# Binder mutations at the surface of holo-[acyl-carrier-protein] synthase

The target was holo-[acyl-carrier-protein] synthase from Hyphomicrobiales.

Target sequence: MLLIGIGLDLVEIPQFRALYALDDIVVLGRVFSPFELGEAANSTSQIDRLAGRFAAKEAVLKVLGGLQQGTAMTEIEIRASAGQPTIHLSGQAALRAKEMQIKSWLLSITHTQNAAAAVVIASG

Starting binder: MEFEFSTKDYLVILSLKGKKITFSIFEKKDGKGKPTPGPPVGEFSNPFSKEERKEMARKLAKGVLDKLKEIFGDDVEFKIFENLNN

This is the structural model for those sequences.
């Protein structure tokens, strides 16, 4: 088992909430898949969950070396229905992870009063 | 404030210095557990109060510990160091 990389990111919840309150479905749709938006809609803390997932996507990008040309943020999908959040890659993000010989991802999302942060561990 | 996570082959450090939280992986060499320090593999600035920065660091450390135990089992050693210029 090789540790290939660790990424981490923080999202300020009040700033994220202000973006969400603008009801900018186009901006949210560029970041979150319809599945992610639908899954979060069933939570009493919807904005906090989306902020955590945004931090997770950014943490994944830091491991992958940032957005490559043709890569969409929706290719990095964070799923959690009732358990621990998991990372699902598609498209160019999946190809990049394969080039880096990443075989698995572990993800932890945490919150404080004003922030959400994520750490991801890529292993091969 | 530092959190150390030690496995057979790796030393992982999560550090809170001022407003920055950093996270680094070091490969252990020669099997003696004295890894060569490397550059941080990730960082962010946490702009909130000192107390909230400590809370975030502790929660991140717990998440890292739980995930490293998923990879390496219960062989993960965990230590916390308060930075008072010991």

All structures and binding effects described here were predicted by computation, and none was measured.

## Valine in place of Leu68

With valine in place of the binder's Leu68, the mutant ranked worse than the starting design, which remained the running best. Leucine had reached from the binder's helix to target Ile121. The shorter valine may have fallen short, but the mutant could not be placed reliably on the target.

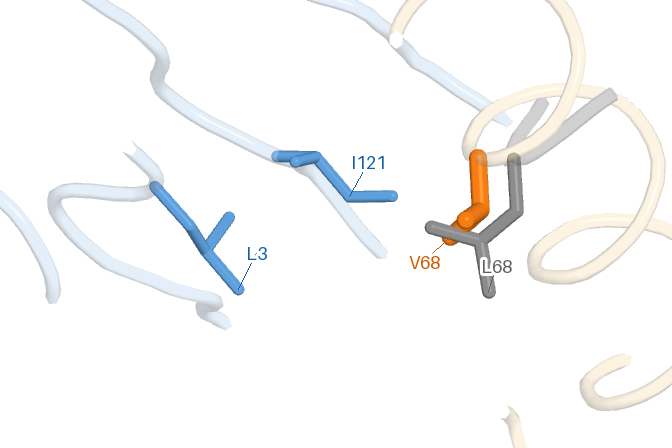
Valine (orange) in place of Leu68 (gray), with target Leu3 and Ile121 (blue). These views use one predicted model apiece and draw its polar contacts as dashes; some don't hold up in repeat predictions, and the text doesn't count them.

## Alanine in place of Pro47, isoleucine in place of Met56

Alanine in place of Pro47 and isoleucine in place of Met56 left the ranking about the same and were not kept. Position 47 made no lasting contact either way. Methionine had lain against target Thr112, Ala115 and Ala117; isoleucine kept Thr112 and traded the alanines for Leu10. That hydrophobic contact may have offset the losses, which included binder Glu52's hydrogen bonds to target Thr112 and the Asn114 backbone.

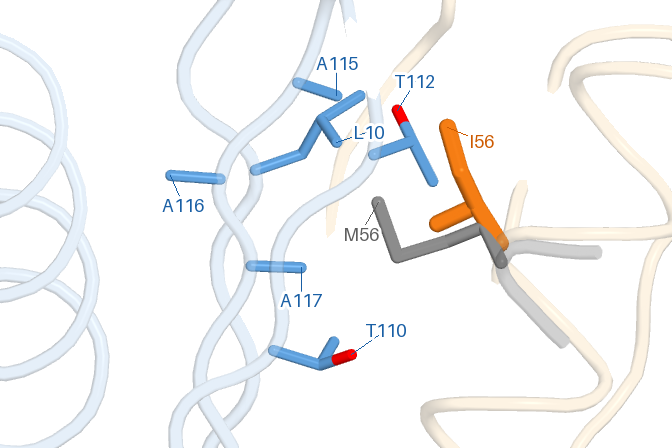
Isoleucine in place of Met56, with target Leu10, Thr112, Ala115 and Ala117.

## Valine in place of Thr36 and Gly42

Valine in place of both Thr36 and Gly42 scored far above the start, and this mutant became the running best. Neither original residue had engaged the target consistently. Now loop residue Val36 met target Leu3 and Gly5, while strand residue Val42 covered target Leu8, Asp9 and Leu10. Burying more of this largely nonpolar strand probably helped, although neither mutation was tested alone.

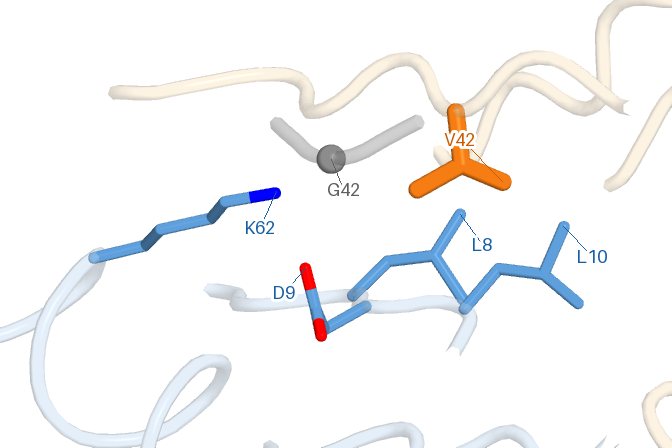
Valine in place of Gly42, with target Leu8, Asp9 and Leu10 and the old binder overlaid on the new pose.

## Valine in place of Gly38, serine in place of Lys59

The predicted effect of valine in place of Gly38 and serine in place of Lys59 was negative, and both were dropped. Val38 gained contact with target Ile4. Ser59 still met target Thr110 but lacked the longer lysine's hydrogen bond to the His111 backbone. That loss, or a stiffer loop without glycine, could have been responsible.

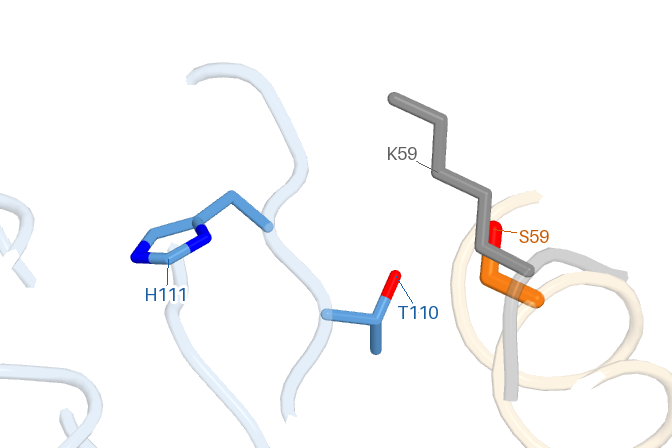
Serine in place of Lys59, with target Thr110 and His111.

## Arginine in place of Glu55

Arginine in place of Glu55 ranked far worse than the running best. Glutamate had rested against target Thr112, whereas arginine found no stable partner. So small a contact hardly explained the result; the charge reversal may also have disturbed a binder helix already rich in basic residues.

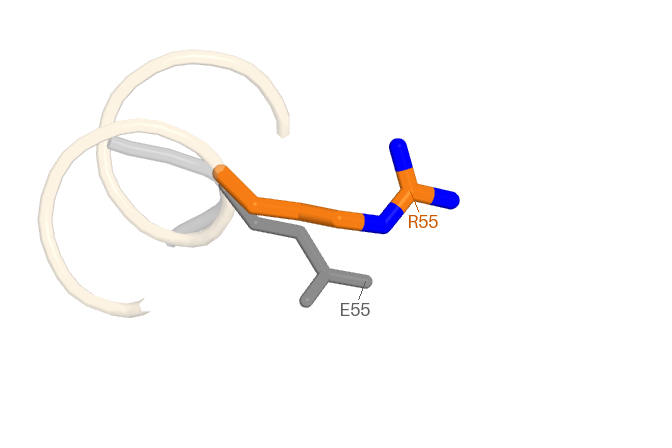
Arginine in place of Glu55, with the old binder overlaid on the new pose.

## Serine in place of Glu52

Serine in place of Glu52 scored about level with the running best and was not adopted. Glutamate had hydrogen-bonded to target Thr112 and Asn114 and to the backbone of Gln113 and Asn114; serine only grazed Thr112. Perhaps those bonds added little over hydration, or a new backbone hydrogen bond between binder Pro37 and target Ile6 compensated.

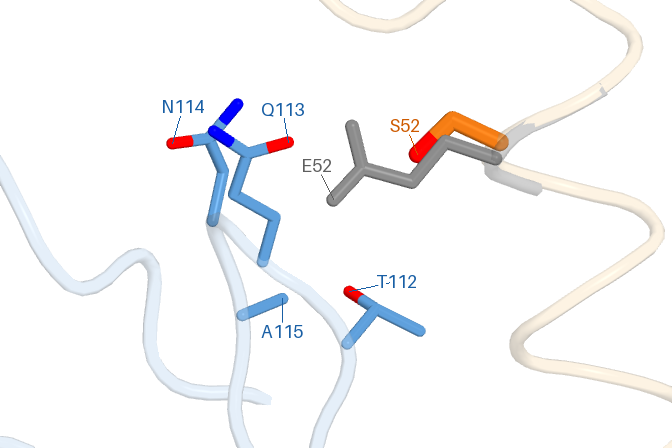
Serine in place of Glu52, with target Thr112, Gln113 and Asn114.

## Tryptophan in place of Tyr10

Tryptophan in place of Tyr10 made no appreciable difference to the ranking, so tyrosine stayed. The larger ring kept a hydrogen bond to the backbone of target Met1 and still leaned on Leu3. It lost the bond to the Leu3 backbone but added contact with Leu2, apparently an even exchange.

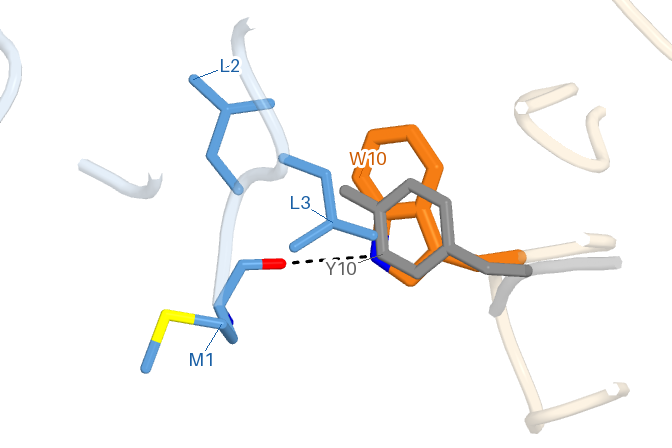
Tryptophan in place of Tyr10, with target Met1, Leu2 and Leu3.

## Glutamine in place of Met56 and Leu60

Glutamine in place of both Met56 and Leu60 was predicted to diminish binding greatly. Both original side chains had covered target Thr110 and Ala117, with methionine extending to Thr112, Ala115 and Ala116. The mutant's placement was uncertain. Burying polar amides on this patch was probably costly, though the two effects could not be separated.

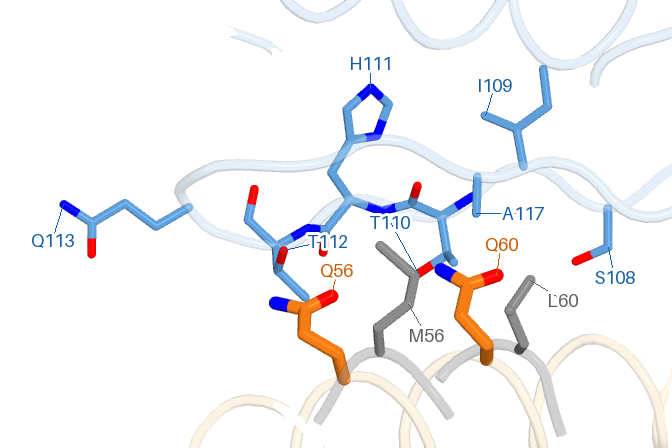
Glutamine in place of Met56 and Leu60, overlaid on the earlier pose, with target Thr110, Thr112 and Ala117.

## Leucine in place of Pro37, glutamine in place of Phe48

Together, leucine in place of Pro37 and glutamine in place of Phe48 had a roughly neutral predicted effect, and neither was kept. Leu37 lay along target residues Leu3 to Ile6, a stretch proline had only skimmed, but binder Val36 lost its contacts there. Gln48 merely brushed target Glu12 and Asn114, which phenylalanine had covered along with Ala115. Gains and losses may have cancelled.

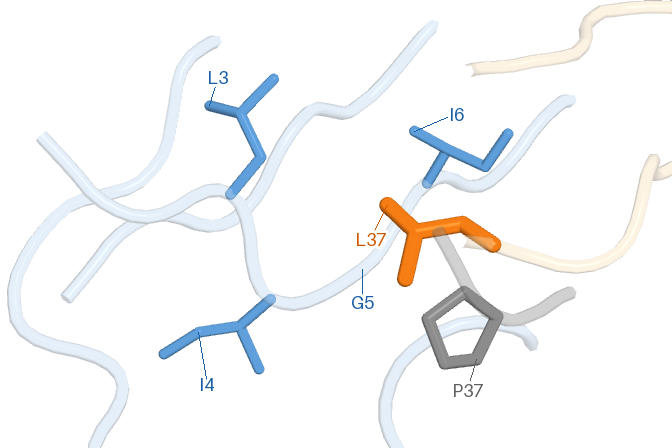
Leucine in place of Pro37, with target Leu3, Ile4, Gly5 and Ile6.

## Leucine in place of Glu52

The mutant with leucine in place of Glu52 scored far below the running best. It gave no dependable model of the complex, and leucine could not have supplied glutamate's hydrogen bonds to target Thr112, Gln113 and Asn114. Since serine had been tolerated, the likelier problem was a bulky hydrophobic group facing this polar turn.

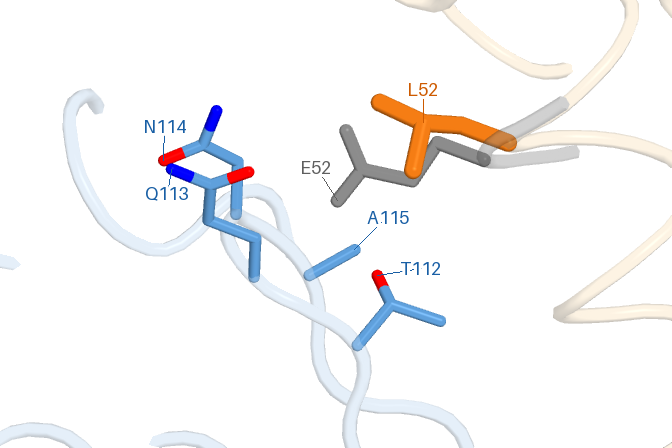
Leucine in place of Glu52, with target Thr112, Gln113 and Asn114.

## Glutamine in place of Ile21

Glutamine in place of Ile21 had a strongly negative predicted effect. Isoleucine had projected from a binder strand onto target Leu8, and the mutant's position on the target was unresolved. A polar side chain may have spoiled that hydrophobic contact or the binder's own core.

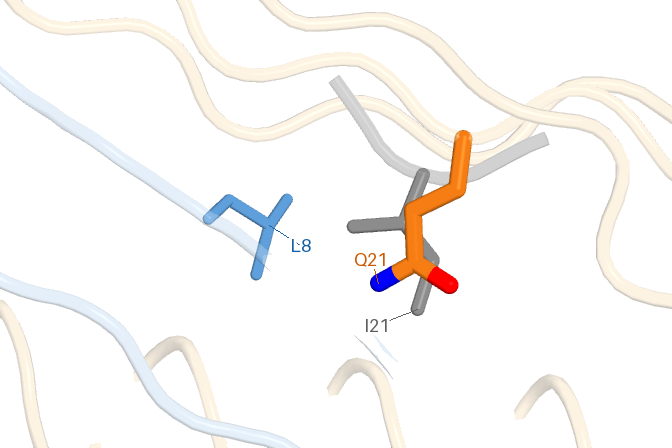
Glutamine in place of Ile21, with target Leu8.

## Valine in place of Phe48

With valine in place of Phe48, the ranking hardly moved and the running best stood. Phenylalanine's contacts with target Glu12, Asn114 and Ala115 shrank to a faint touch on Asn114. As with glutamine earlier, the aromatic ring appeared dispensable.

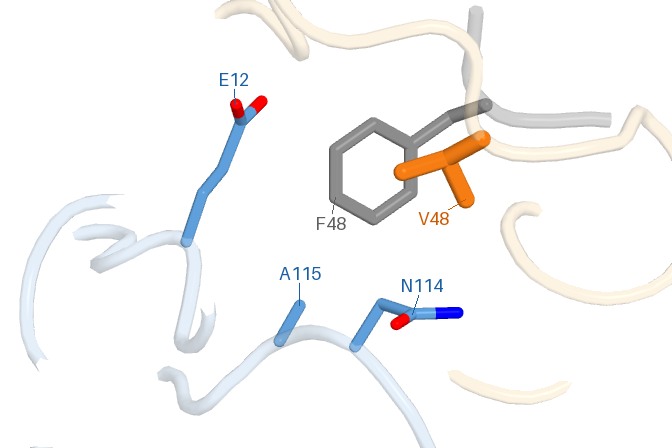
Valine in place of Phe48, with target Glu12, Asn114 and Ala115.

## Leucine in place of Ile25

Leucine in place of Ile25 ranked better and was carried forward. It kept target Leu3 and Ile6 but gave up Ile121, which binder Leu68 now contacted. Binder Phe23 exchanged target Ile121 for Gly7 and Leu8, while binder Val36 lost target Leu3 and Gly5. Moving the side-chain branch may have let the neighbouring hydrophobic residues settle more comfortably.

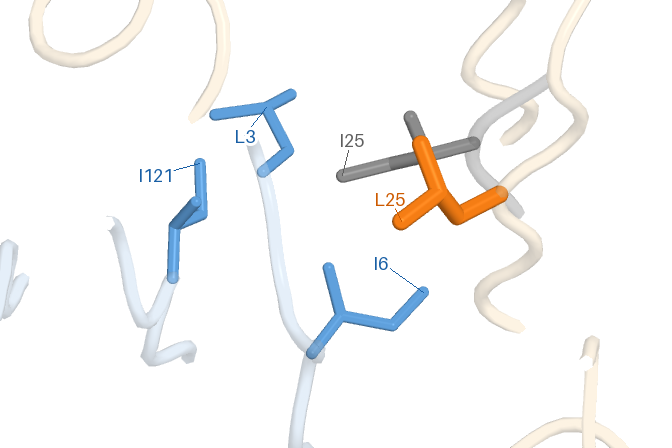
Leucine in place of Ile25, with target Leu3, Ile6 and Ile121.

## Leucine in place of Val41

Leucine in place of Val41 ranked far worse than the running best. Valine had made only glancing contact with target Lys62; leucine met Ser108, Val119 and Ile121 in a shifted pose. Its added contacts thus seemed to come at the expense of the binder's overall fit.

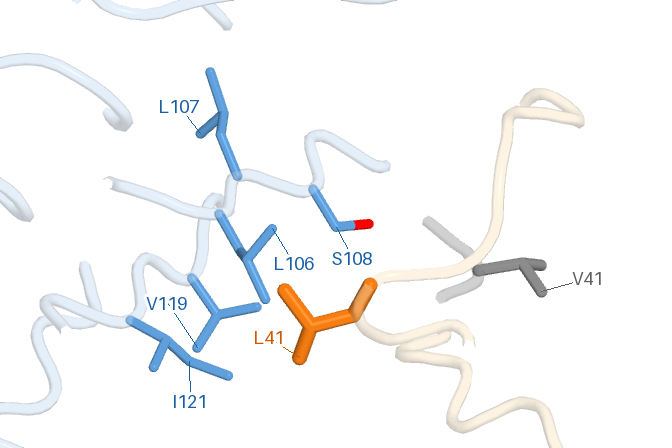
Leucine in place of Val41, with target Ser108, Val119 and Ile121 and the old binder overlaid on the new pose.

## Lysine in place of Pro40

Lysine in place of Pro40 was predicted to boost binding and joined the running best. Proline had sat against target Ile6, Gly7 and Leu8. Lysine kept Ile6 and reached target Lys62, while binder Phe23 regained target Ile121. Two lysines offer no charge attraction, so freeing the binder strand from proline's constraints was the more plausible benefit.

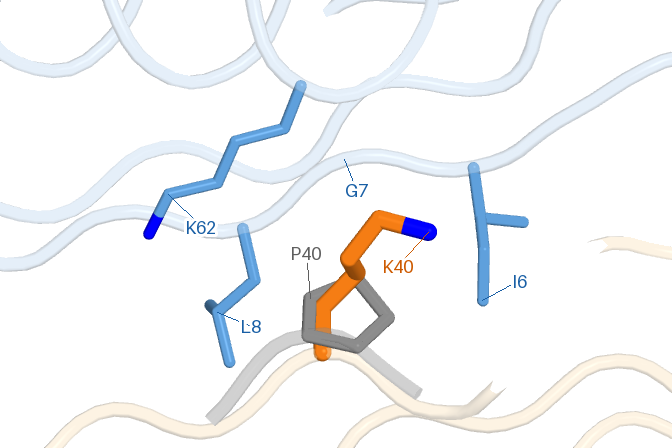
Lysine in place of Pro40, with target Ile6, Gly7, Leu8 and Lys62.

## Arginine in place of Phe72

Arginine in place of Phe72 scored far below the running best. Phenylalanine had contacted target Leu3, whereas arginine formed a salt bridge with target Glu12 in a different binding arrangement. The ion pair apparently could not make up for the original hydrophobic fit.

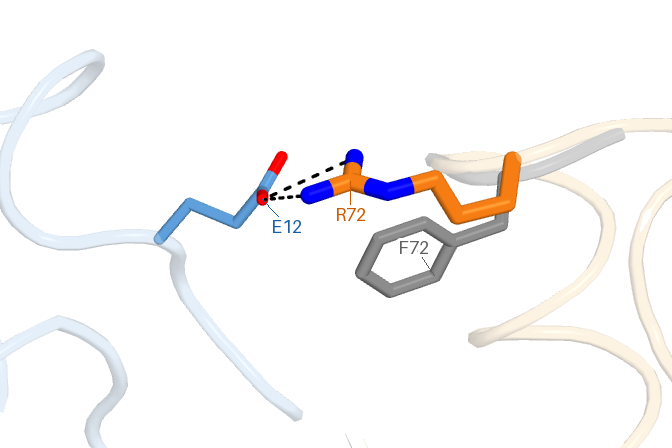
Arginine in place of Phe72, with target Glu12 and the old binder overlaid on the new pose.

## Serine in place of Pro37

The predicted effect of serine in place of Pro37 was positive, and the mutation was retained. Proline had lightly touched target Ile4, and serine was just as marginal against Gly5 and Ile6. These contacts did not explain the gain, though the loop may have become more adaptable.

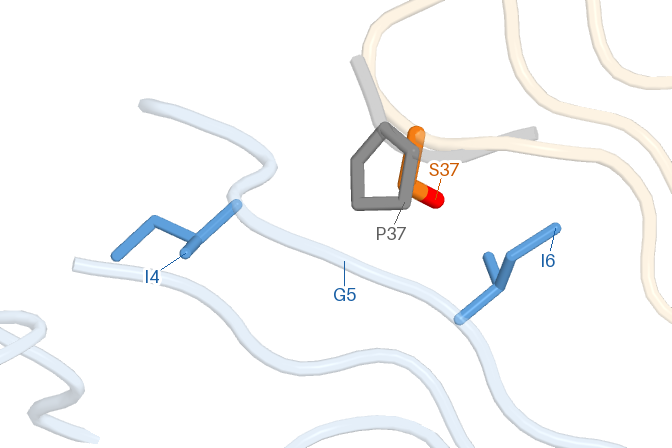
Serine in place of Pro37, with target Ile4, Gly5 and Ile6.

## Lysine in place of Leu25

Lysine in place of Leu25 ranked worse, so leucine remained. Lysine preserved the contacts with target Leu3 and Ile6 and added a hydrogen bond to the Leu3 backbone. Holding a charge among nonpolar side chains probably cost more than that bond returned.

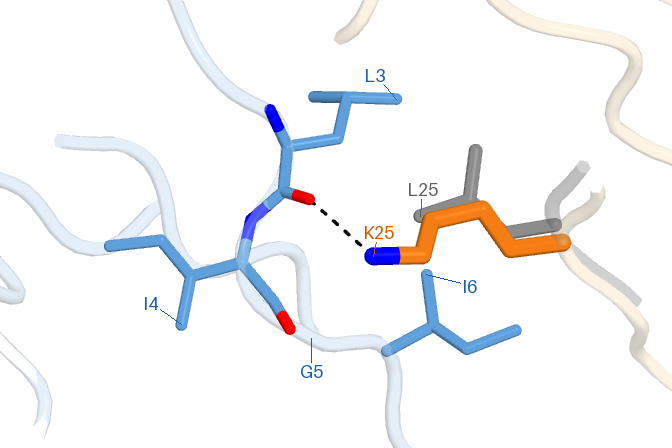
Lysine in place of Leu25, with target Leu3, Ile4, Gly5 and Ile6.

## The final design and what the target favors

The best design overall carried Leu25, Val36, Ser37, Lys40 and Val42. It ranked far better than the start, and its interface was predicted with confidence.

Final binder: MEFEFSTKDYLVILSLKGKKITFSLFEKKDGKGKPVSGPKVVEFSNPFSKEERKEMARKLAKGVLDKLKEIFGDDVEFKIFENLNN

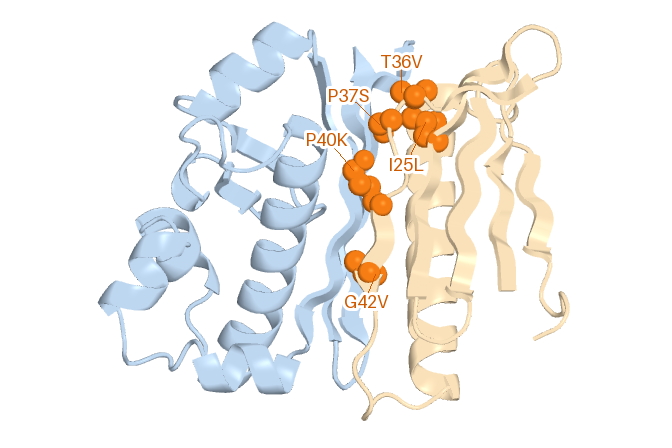
The final complex, with the target pale blue, the binder pale orange and the mutated side chains as orange spheres.

The predictions favored hydrophobic cover for the target strand from Leu3 to Leu10, supplied by binder Tyr10, Ile21, Phe23, Leu25, Val42, Phe44 and Phe72. Shape mattered too: leucine was preferred to isoleucine at binder position 25, and valine to leucine at 41. Valines at 36 and 42 helped as a pair, and serine at 37 and lysine at 40 each outranked proline.

On the binder's helix, the favored designs set nonpolar Met56, Leu60, Val64 and Leu68 against target Thr110, Ala117, Val119 and Ile121. They retained binder Glu55 and Lys59, while position 52 accepted glutamate or serine and position 48 needed no ring.

The predictions argued against polar or charged replacements at binder positions 21, 25 and 72, or at 56 and 60 together, and against valine at 68, leucine at 52 and arginine at 55. They favored a well-fitted nonpolar surface over an extra hydrogen bond or salt bridge gained at its expense.